A phenylalanine sits on a strand of the Bacillus protein YhjD, an oily ring beside helices rich in arginine and glutamate. That mixed surface is the site for an 89-residue minibinder. Every structure here is predicted, and each gain or loss in binding reflects how a model rates the interface, with nothing measured.

The target: MPDIRSGTRDLIEKGLFLPMAAAILNRDLEALDSCPFKLKQPYKQLISCSLKLAQKDLSDVRKELRKRKIKIYEAERDEAFTLYICTINGYEEKHRYFNPRIREQVTALLEYYLSLATI

The starting binder: NNDGVSADEAESILYEQYDRYVAASQAFAAGEATPDEAIAEAKEVLDTLEKLAEKAKNSKNKRVKYYRKRVLAVIRSIKLFLKYLRRQQ

Predicted complex (target, then binder):
């Protein structure tokens, strides 16, 4: 898992971005089945390994979120910002994320897991 | 070896500047900062991170390389934020 900062905000952001990264890896793995690559297996192994690593970290993050009684959901979205509501022990916090920042963070996660994958 | 910045220093600067960027974007989105105020804060963060990326560009330390990639990603995001804010003036 890439180190940004320990603490509640870091845990919340991992809970937001890891599912997005895993969903992208899963979609890309499925897309490879229909692509006209000459030899697909090394690319499938790379993405599959990356997905397994991301899924393991996501499982750990979800366990920690449950332990701390943190729930996160998307409340609103427009072209520039997405509003997430974070409930901590029943108390609500509002977190507004600039949408390109979300994309850059997810991209960084993808690059990280692809770099860790062994084939 | 020949690093211009240590991995711990790179991590510390990234952490601090990321928080400033997040705070500026959230304050603007909440109506608590004007575009001019958000631009000023984002430009300071951008300047600091660009200097860090330059210092780290030739590092052979794996941790420094990792943090530099993260810094470059944040720089891209800040540049988009600045472009967005200029349209709000």
């Amino acid at each position: 898992m890439p180190d940004i900062r320990s603490g509640t905000r870091d845990l919340i952001e991992k809970g937001l971005f890891l599912p997005m990264a895993a969903a992208i890896l899963n979609r890309d793995l499925e897309a490879l089945d229909s692509c006209p690559f000459k030899l697909k297996q090394p690319y499938k192994q790379l993405i599959s390994c990356s997905l397994k690593l991301a899924q393991k970290d996501l499982s750990d993050v979800r366990k920690e979120l449950r332990k701390r009684k943190i729930k996160i959901y998307e409340a609103e979205r427009d072209e520039a910002f997405t509003l997430y509501i974070c409930t901590i022990n029943g108390y609500e916090e509002k977190h507004r994320y600039f949408n390109p920042r979300i994309r850059e963070q997810v991209t960084a996660l993808l690059e990280y897991y692809l770099s860790l994958a062994t084939i | 070896n020949n690093d211009g910045v240590s991995a711990d220093e790179a991590e510390s600067i990234l952490y601090e500047q990321y928080d400033r960027y997040v705070a500026a974007s959230q304050a603007f989105a909440a109506g608590e900062a004007t575009p001019d105020e958000a631009i000023a804060e984002a430009k300071e963060v951008l300047d600091t991170l660009e200097k860090l990326a330059e210092k780290a560009k030739n590092s052979k330390n794996k941790r420094v390389k990792y943090y530099r990639k993260r810094v470059l990603a944040v720089i891209r995001s800040i540049k988009l934020f600045l472009k967005y804010l200029r349209r709000q003036q």

The binder's first helix lies along target Arg5, Arg9 and Arg101, while its third runs past Ala108 and Glu104 to that ring, Phe98. Both chains have a Phe81, so watch whose is meant. Each change is made to the working design, the best one so far.

What does F81S do to the binder, whose Phe81 rests against target Phe98? Computed binding goes down sharply. The model cannot place the binder reliably, probably because a small, polar serine leaves the target's ring uncovered.

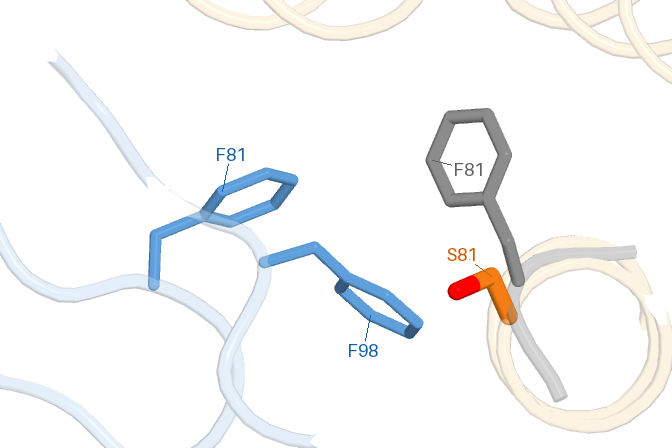
F81S overlaid on the earlier pose, with the old side chain gray, the new one orange, and target Phe81 and Phe98 blue. The close-ups each come from a single predicted structure, whose polar contacts are dashed; the discussion ignores those that don't recur across predictions.

Binder Ser25 just grazes target Phe81 and Arg101, so how does S25R fare? It ranks far worse, with no dependable pose. A long, positive side chain may crowd this spot and repel Arg101.

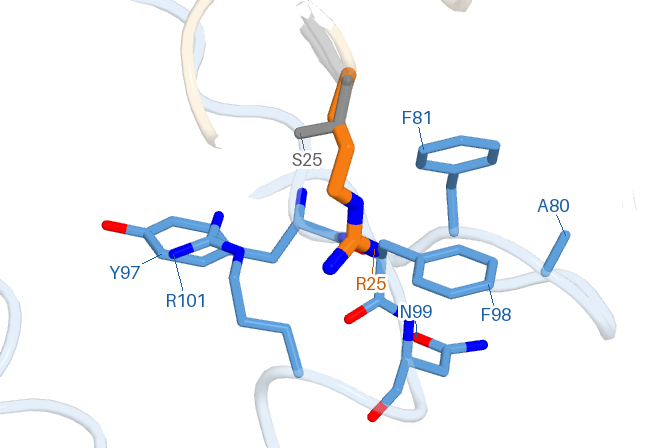
S25R overlaid on the earlier pose, near target Phe81, Phe98 and Arg101.

What about A73G, where the binder's alanine brushes target Glu104? This design outperforms the start in silico and becomes the working design. Glycine makes the same faint contact, so the contacts offer no explanation, though losing the methyl group might let the helices settle closer.

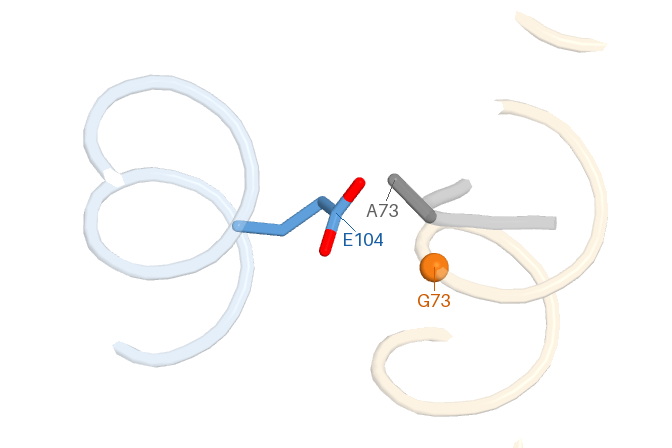
A73G beside target Glu104.

Binder Arg70 leans on target Ala108; what happens with R70H? The design underperforms badly in silico. No convincing complex emerges, perhaps because histidine lacks arginine's flexible reach and steady positive charge.

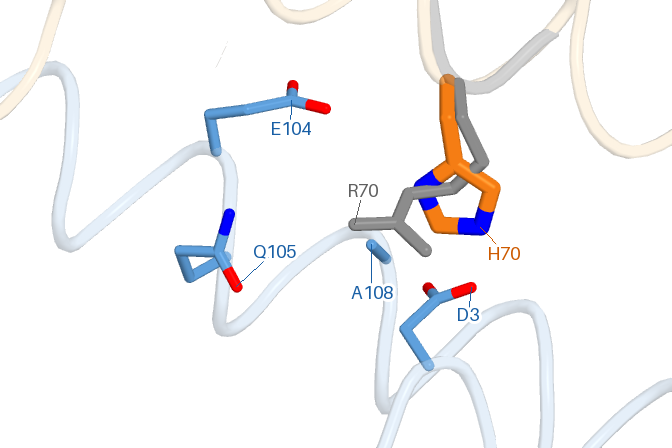
R70H overlaid on the earlier pose, near target Asp3, Glu104, Gln105 and Ala108.

How does F81V do, putting valine in place of the binder ring that meets target Phe98? It ranks far worse, and the binder's placement becomes uncertain. Valine is hydrophobic, but presumably too short to stand in for a ring.

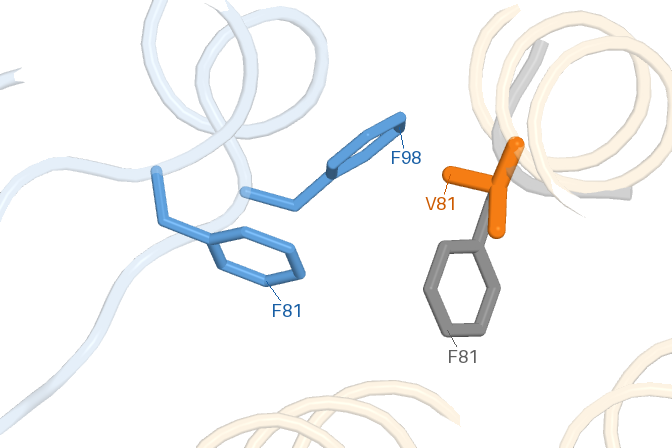
F81V overlaid on the earlier pose, with target Phe81 and Phe98.

What comes of G73R, at the binder glycine that skims target Glu104? Computed binding drops steeply. The arginine does form a salt bridge with target Glu111, but fitting so much side chain between the helices likely costs more than the charge pair returns.

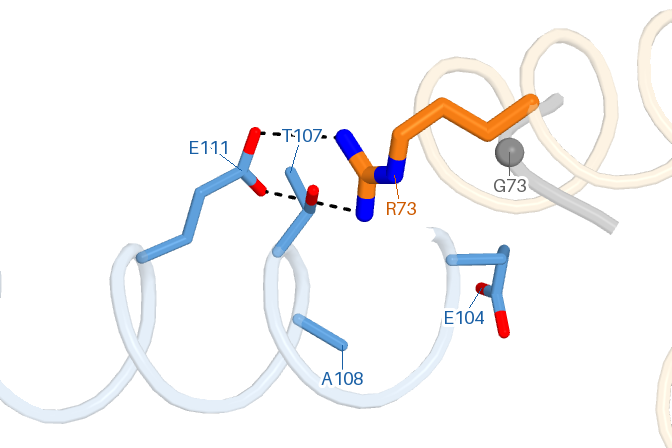
G73R among target Glu104, Thr107, Ala108 and Glu111.

And G73Y, which puts a ring at that same light contact with target Glu104? It ranks worse than the working design. Tyrosine lies against target Thr107, Ala108 and Glu111 and hydrogen-bonds to Glu111, yet a close approach seems to matter more here than added contacts.

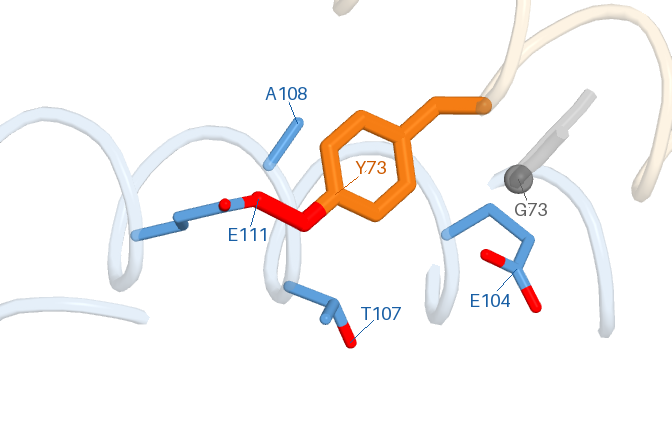
G73Y with target Glu104, Thr107, Ala108 and Glu111.

Binder Tyr18 hydrogen-bonds to target Arg101 and Gln105 and rests on Arg101, so what does Y18Q do? Computed binding goes up, and the change joins A73G in the working design. Glutamine keeps those contacts, while binder Asp19 gains a salt bridge to target Arg5. The slimmer polar side chain may let the first helix sit more comfortably among the arginines.

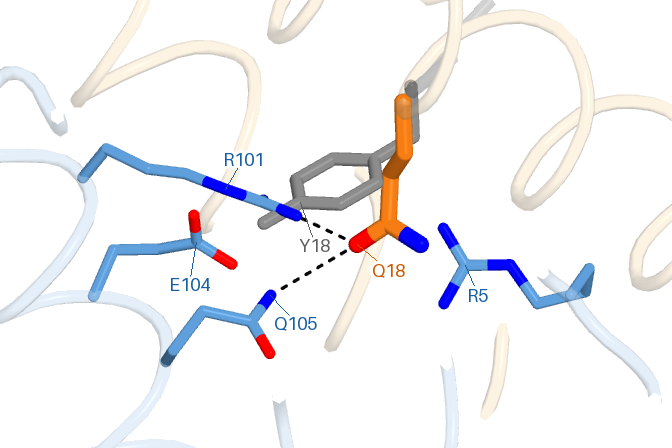
Y18Q with target Arg5, Arg101, Glu104 and Gln105.

How does V74R rank, given that the binder's valine only just reaches target Arg101 and Glu104? It ranks worse. Arginine presses against Glu104, forms a salt bridge with it and hydrogen-bonds to target Gln105. Meanwhile binder Gln18 loses Arg101 and binder Ser77 moves from Glu104 to target Pro100, suggesting that the bulk disturbs its neighbours.

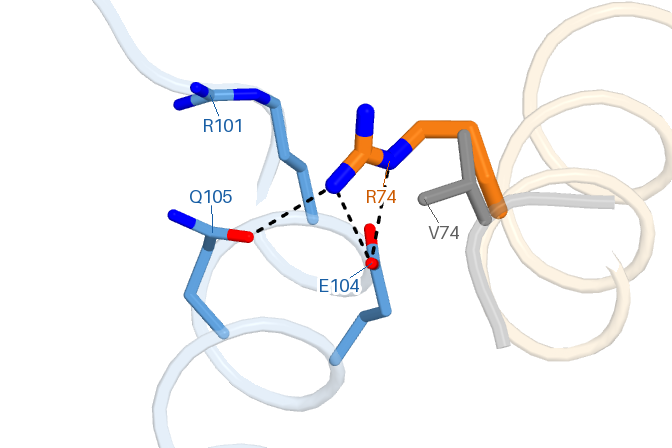
V74R near target Arg101, Glu104 and Gln105.

Binder Lys69 lies against target Glu111 in a salt bridge; what follows from K69R? The ranking is about level, and lysine stays. Arginine keeps the bridge, so either positive residue appears to serve, although the link from binder Asp19 to target Arg5 is lost.

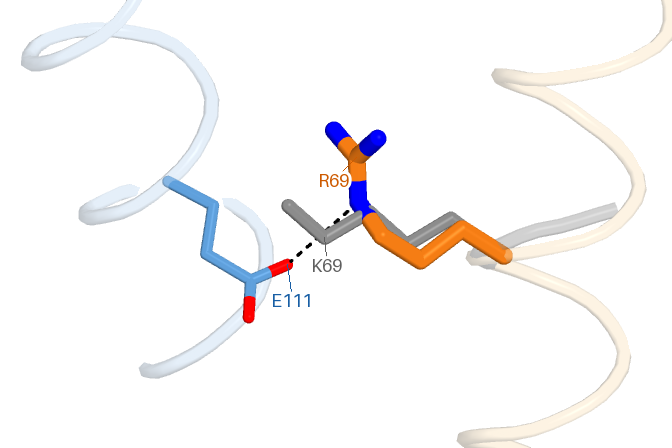
K69R beside target Glu111.

What if F81Y adds a hydroxyl to the binder ring touching target Phe98? The design underperforms in silico. Tyrosine still meets Phe98, but binder Phe28 comes off target Phe81, even as the first helix picks up target His95 and Tyr97. The hydroxyl may be awkward in this oily cluster.

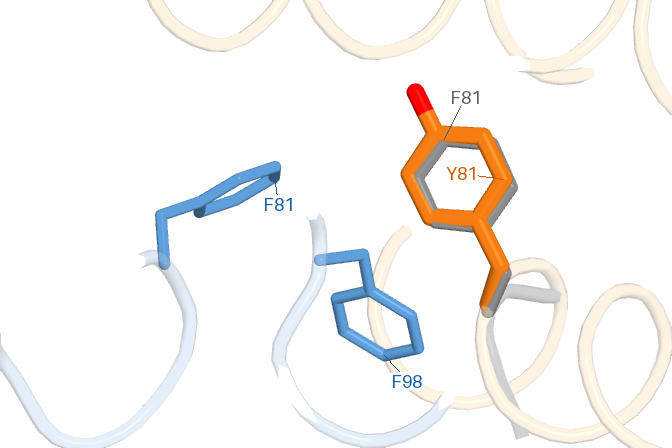
F81Y with target Phe81 and Phe98.

Binder Leu80 sits on target Pro100, so where does L80F land? Computed binding is essentially unchanged, and leucine is kept. The ring reaches target Phe98 as well as Pro100, while binder Gln18 and Ser77 lose target Arg101 and Glu104, respectively. The gains and losses may cancel.

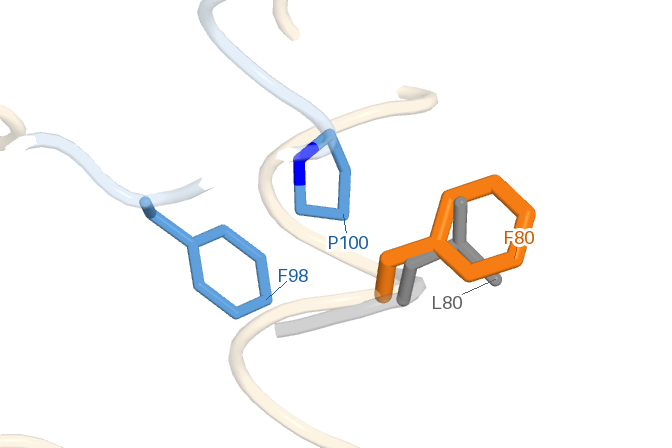
L80F with target Phe98 and Pro100.

What is the effect of Y84A, where the binder's tyrosine spans target Ala80, Phe81 and Phe98? The design ranks far worse, and the model finds no pose it trusts. A lone methyl group probably cannot cover such a broad hydrophobic patch.

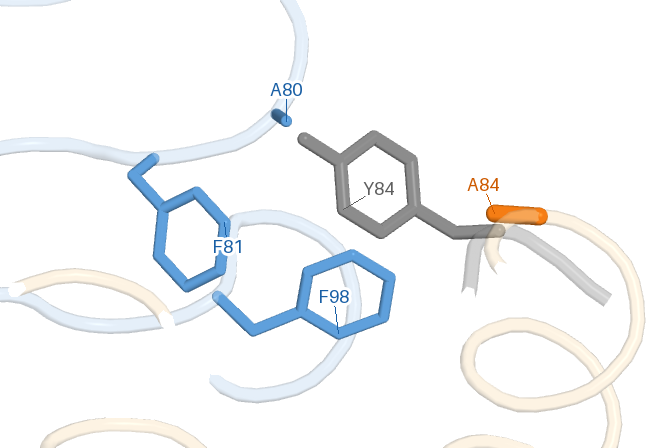
Y84A overlaid on the earlier pose, with target Ala80, Phe81 and Phe98.

How about F81W, enlarging the binder ring that faces target Phe98? Computed binding falls a long way. Tryptophan keeps that contact, but the pose shifts: binder Tyr15 and Asp19 leave target Arg5, and Tyr15 meets target Asp10 instead. The larger ring seems to lever the binder out of position.

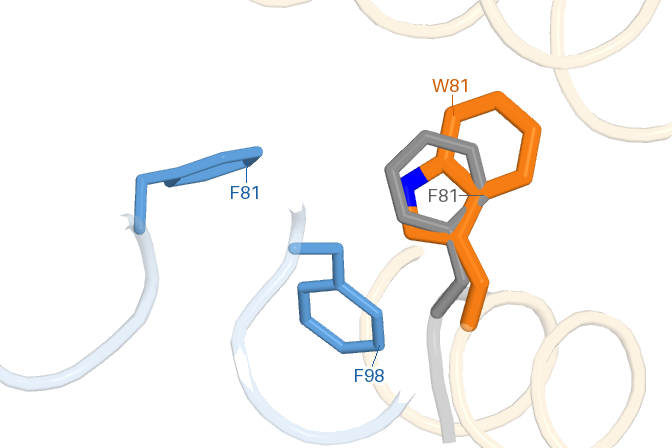
F81W with target Phe81 and Phe98.

Binder Ala29 nestles against target Phe81 and Arg96; how does A29Y compare? It underperforms by a wide margin in silico. Tyrosine retains both partners and adds a hydrogen bond to Arg96, but the binder moves and gives up its hold on target Arg5. Bulk at one end of the first helix likely displaces the other.

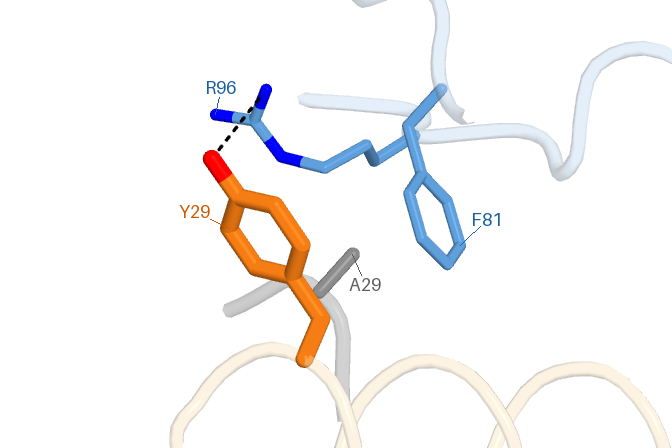
A29Y with target Phe81 and Arg96.

What does R70F make of the binder arginine's contact with target Ala108? The result ranks far worse. Phenylalanine still touches Ala108, but the first helix loses target Arg5. As with histidine, a stiff ring may be a poor substitute for a long, charged side chain.

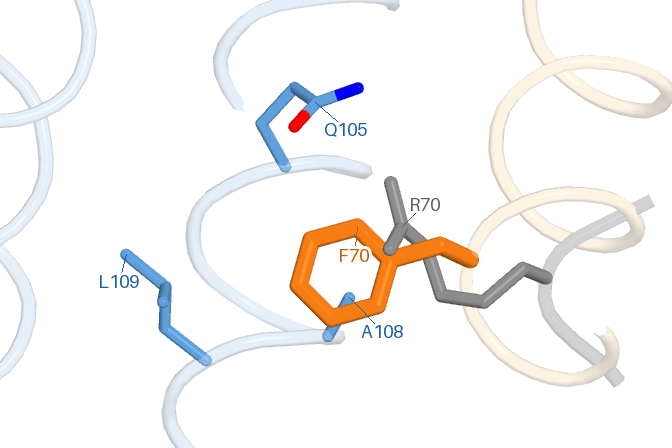
R70F near target Gln105, Ala108 and Leu109.

Where does V74Y rank, replacing the binder valine at the fringe of target Arg101 and Glu104? Computed binding goes down. Tyrosine contacts target Gln105 and hydrogen-bonds to it, while binder Gln18 again loses Arg101 and binder Ser77 loses Glu104. Crowding is plausible, though L80F shed those contacts at no net cost, so they may not be the whole story.

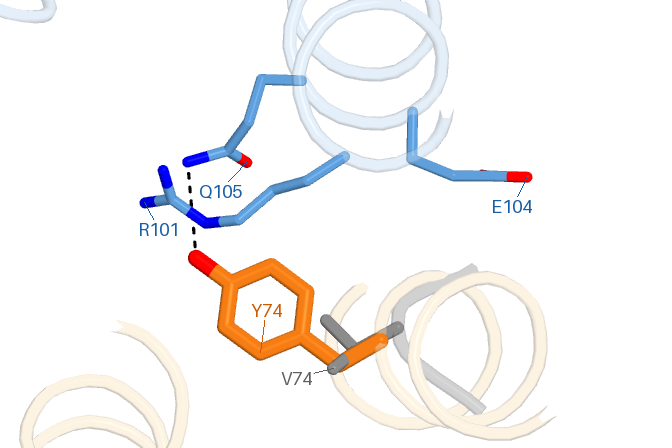
V74Y near target Arg101, Glu104 and Gln105.

What happens when F81I trades the binder ring on target Phe98 for a branched hydrocarbon? The design ranks far worse, with no reliable docking. Oiliness alone appears insufficient without phenylalanine's flat shape.

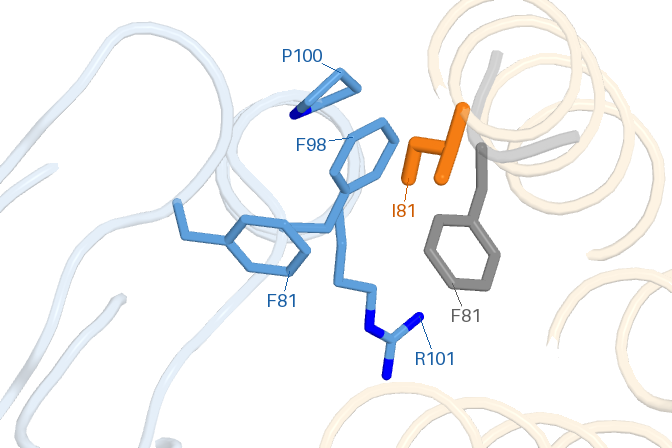
F81I overlaid on the earlier pose, with target Phe81, Phe98, Pro100 and Arg101.

The best design overall carries A73G and Y18Q, has a confidently predicted interface, and far outperforms the start in silico.

Its sequence: NNDGVSADEAESILYEQQDRYVAASQAFAAGEATPDEAIAEAKEVLDTLEKLAEKAKNSKNKRVKYYRKRVLGVIRSIKLFLKYLRRQQ

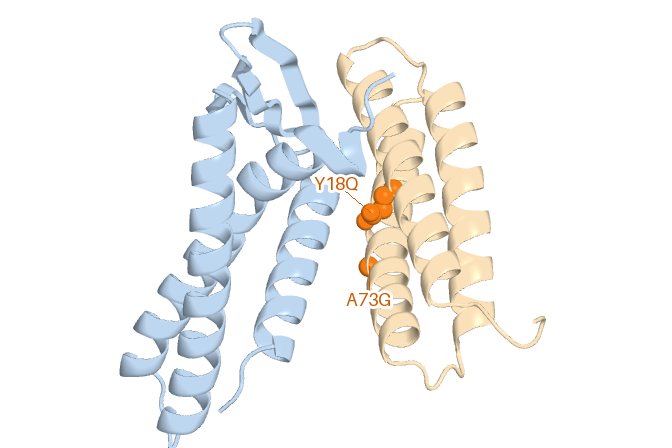
The final complex, with the target pale blue, the binder pale orange, and the changes A73G and Y18Q marked by orange spheres.

So what does YhjD want from a binder? The predictions favor a closely fitted aromatic cover for target Phe98 and Phe81. At binder position 81 that means phenylalanine: tyrosine ranks worse, and serine, valine, isoleucine and tryptophan far worse. Binder Tyr84 covers the adjoining patch, where alanine is no substitute, while position 80 accepts leucine or phenylalanine over target Pro100.

On the polar side, the predictions favor binder Gln18 over tyrosine against target Arg101 and Gln105, with binder Asp19 paired to target Arg5 and Arg9. They prefer arginine to either ring tried at binder position 70, and accept lysine or arginine at 69, opposite target Glu111.

Elsewhere they favor compact binder residues: Ser25, Ala29, Gly73 and Val74. Avoid bulk at these positions, even when it offers a new hydrogen bond or salt bridge, because every larger side chain tried there lowers computed binding.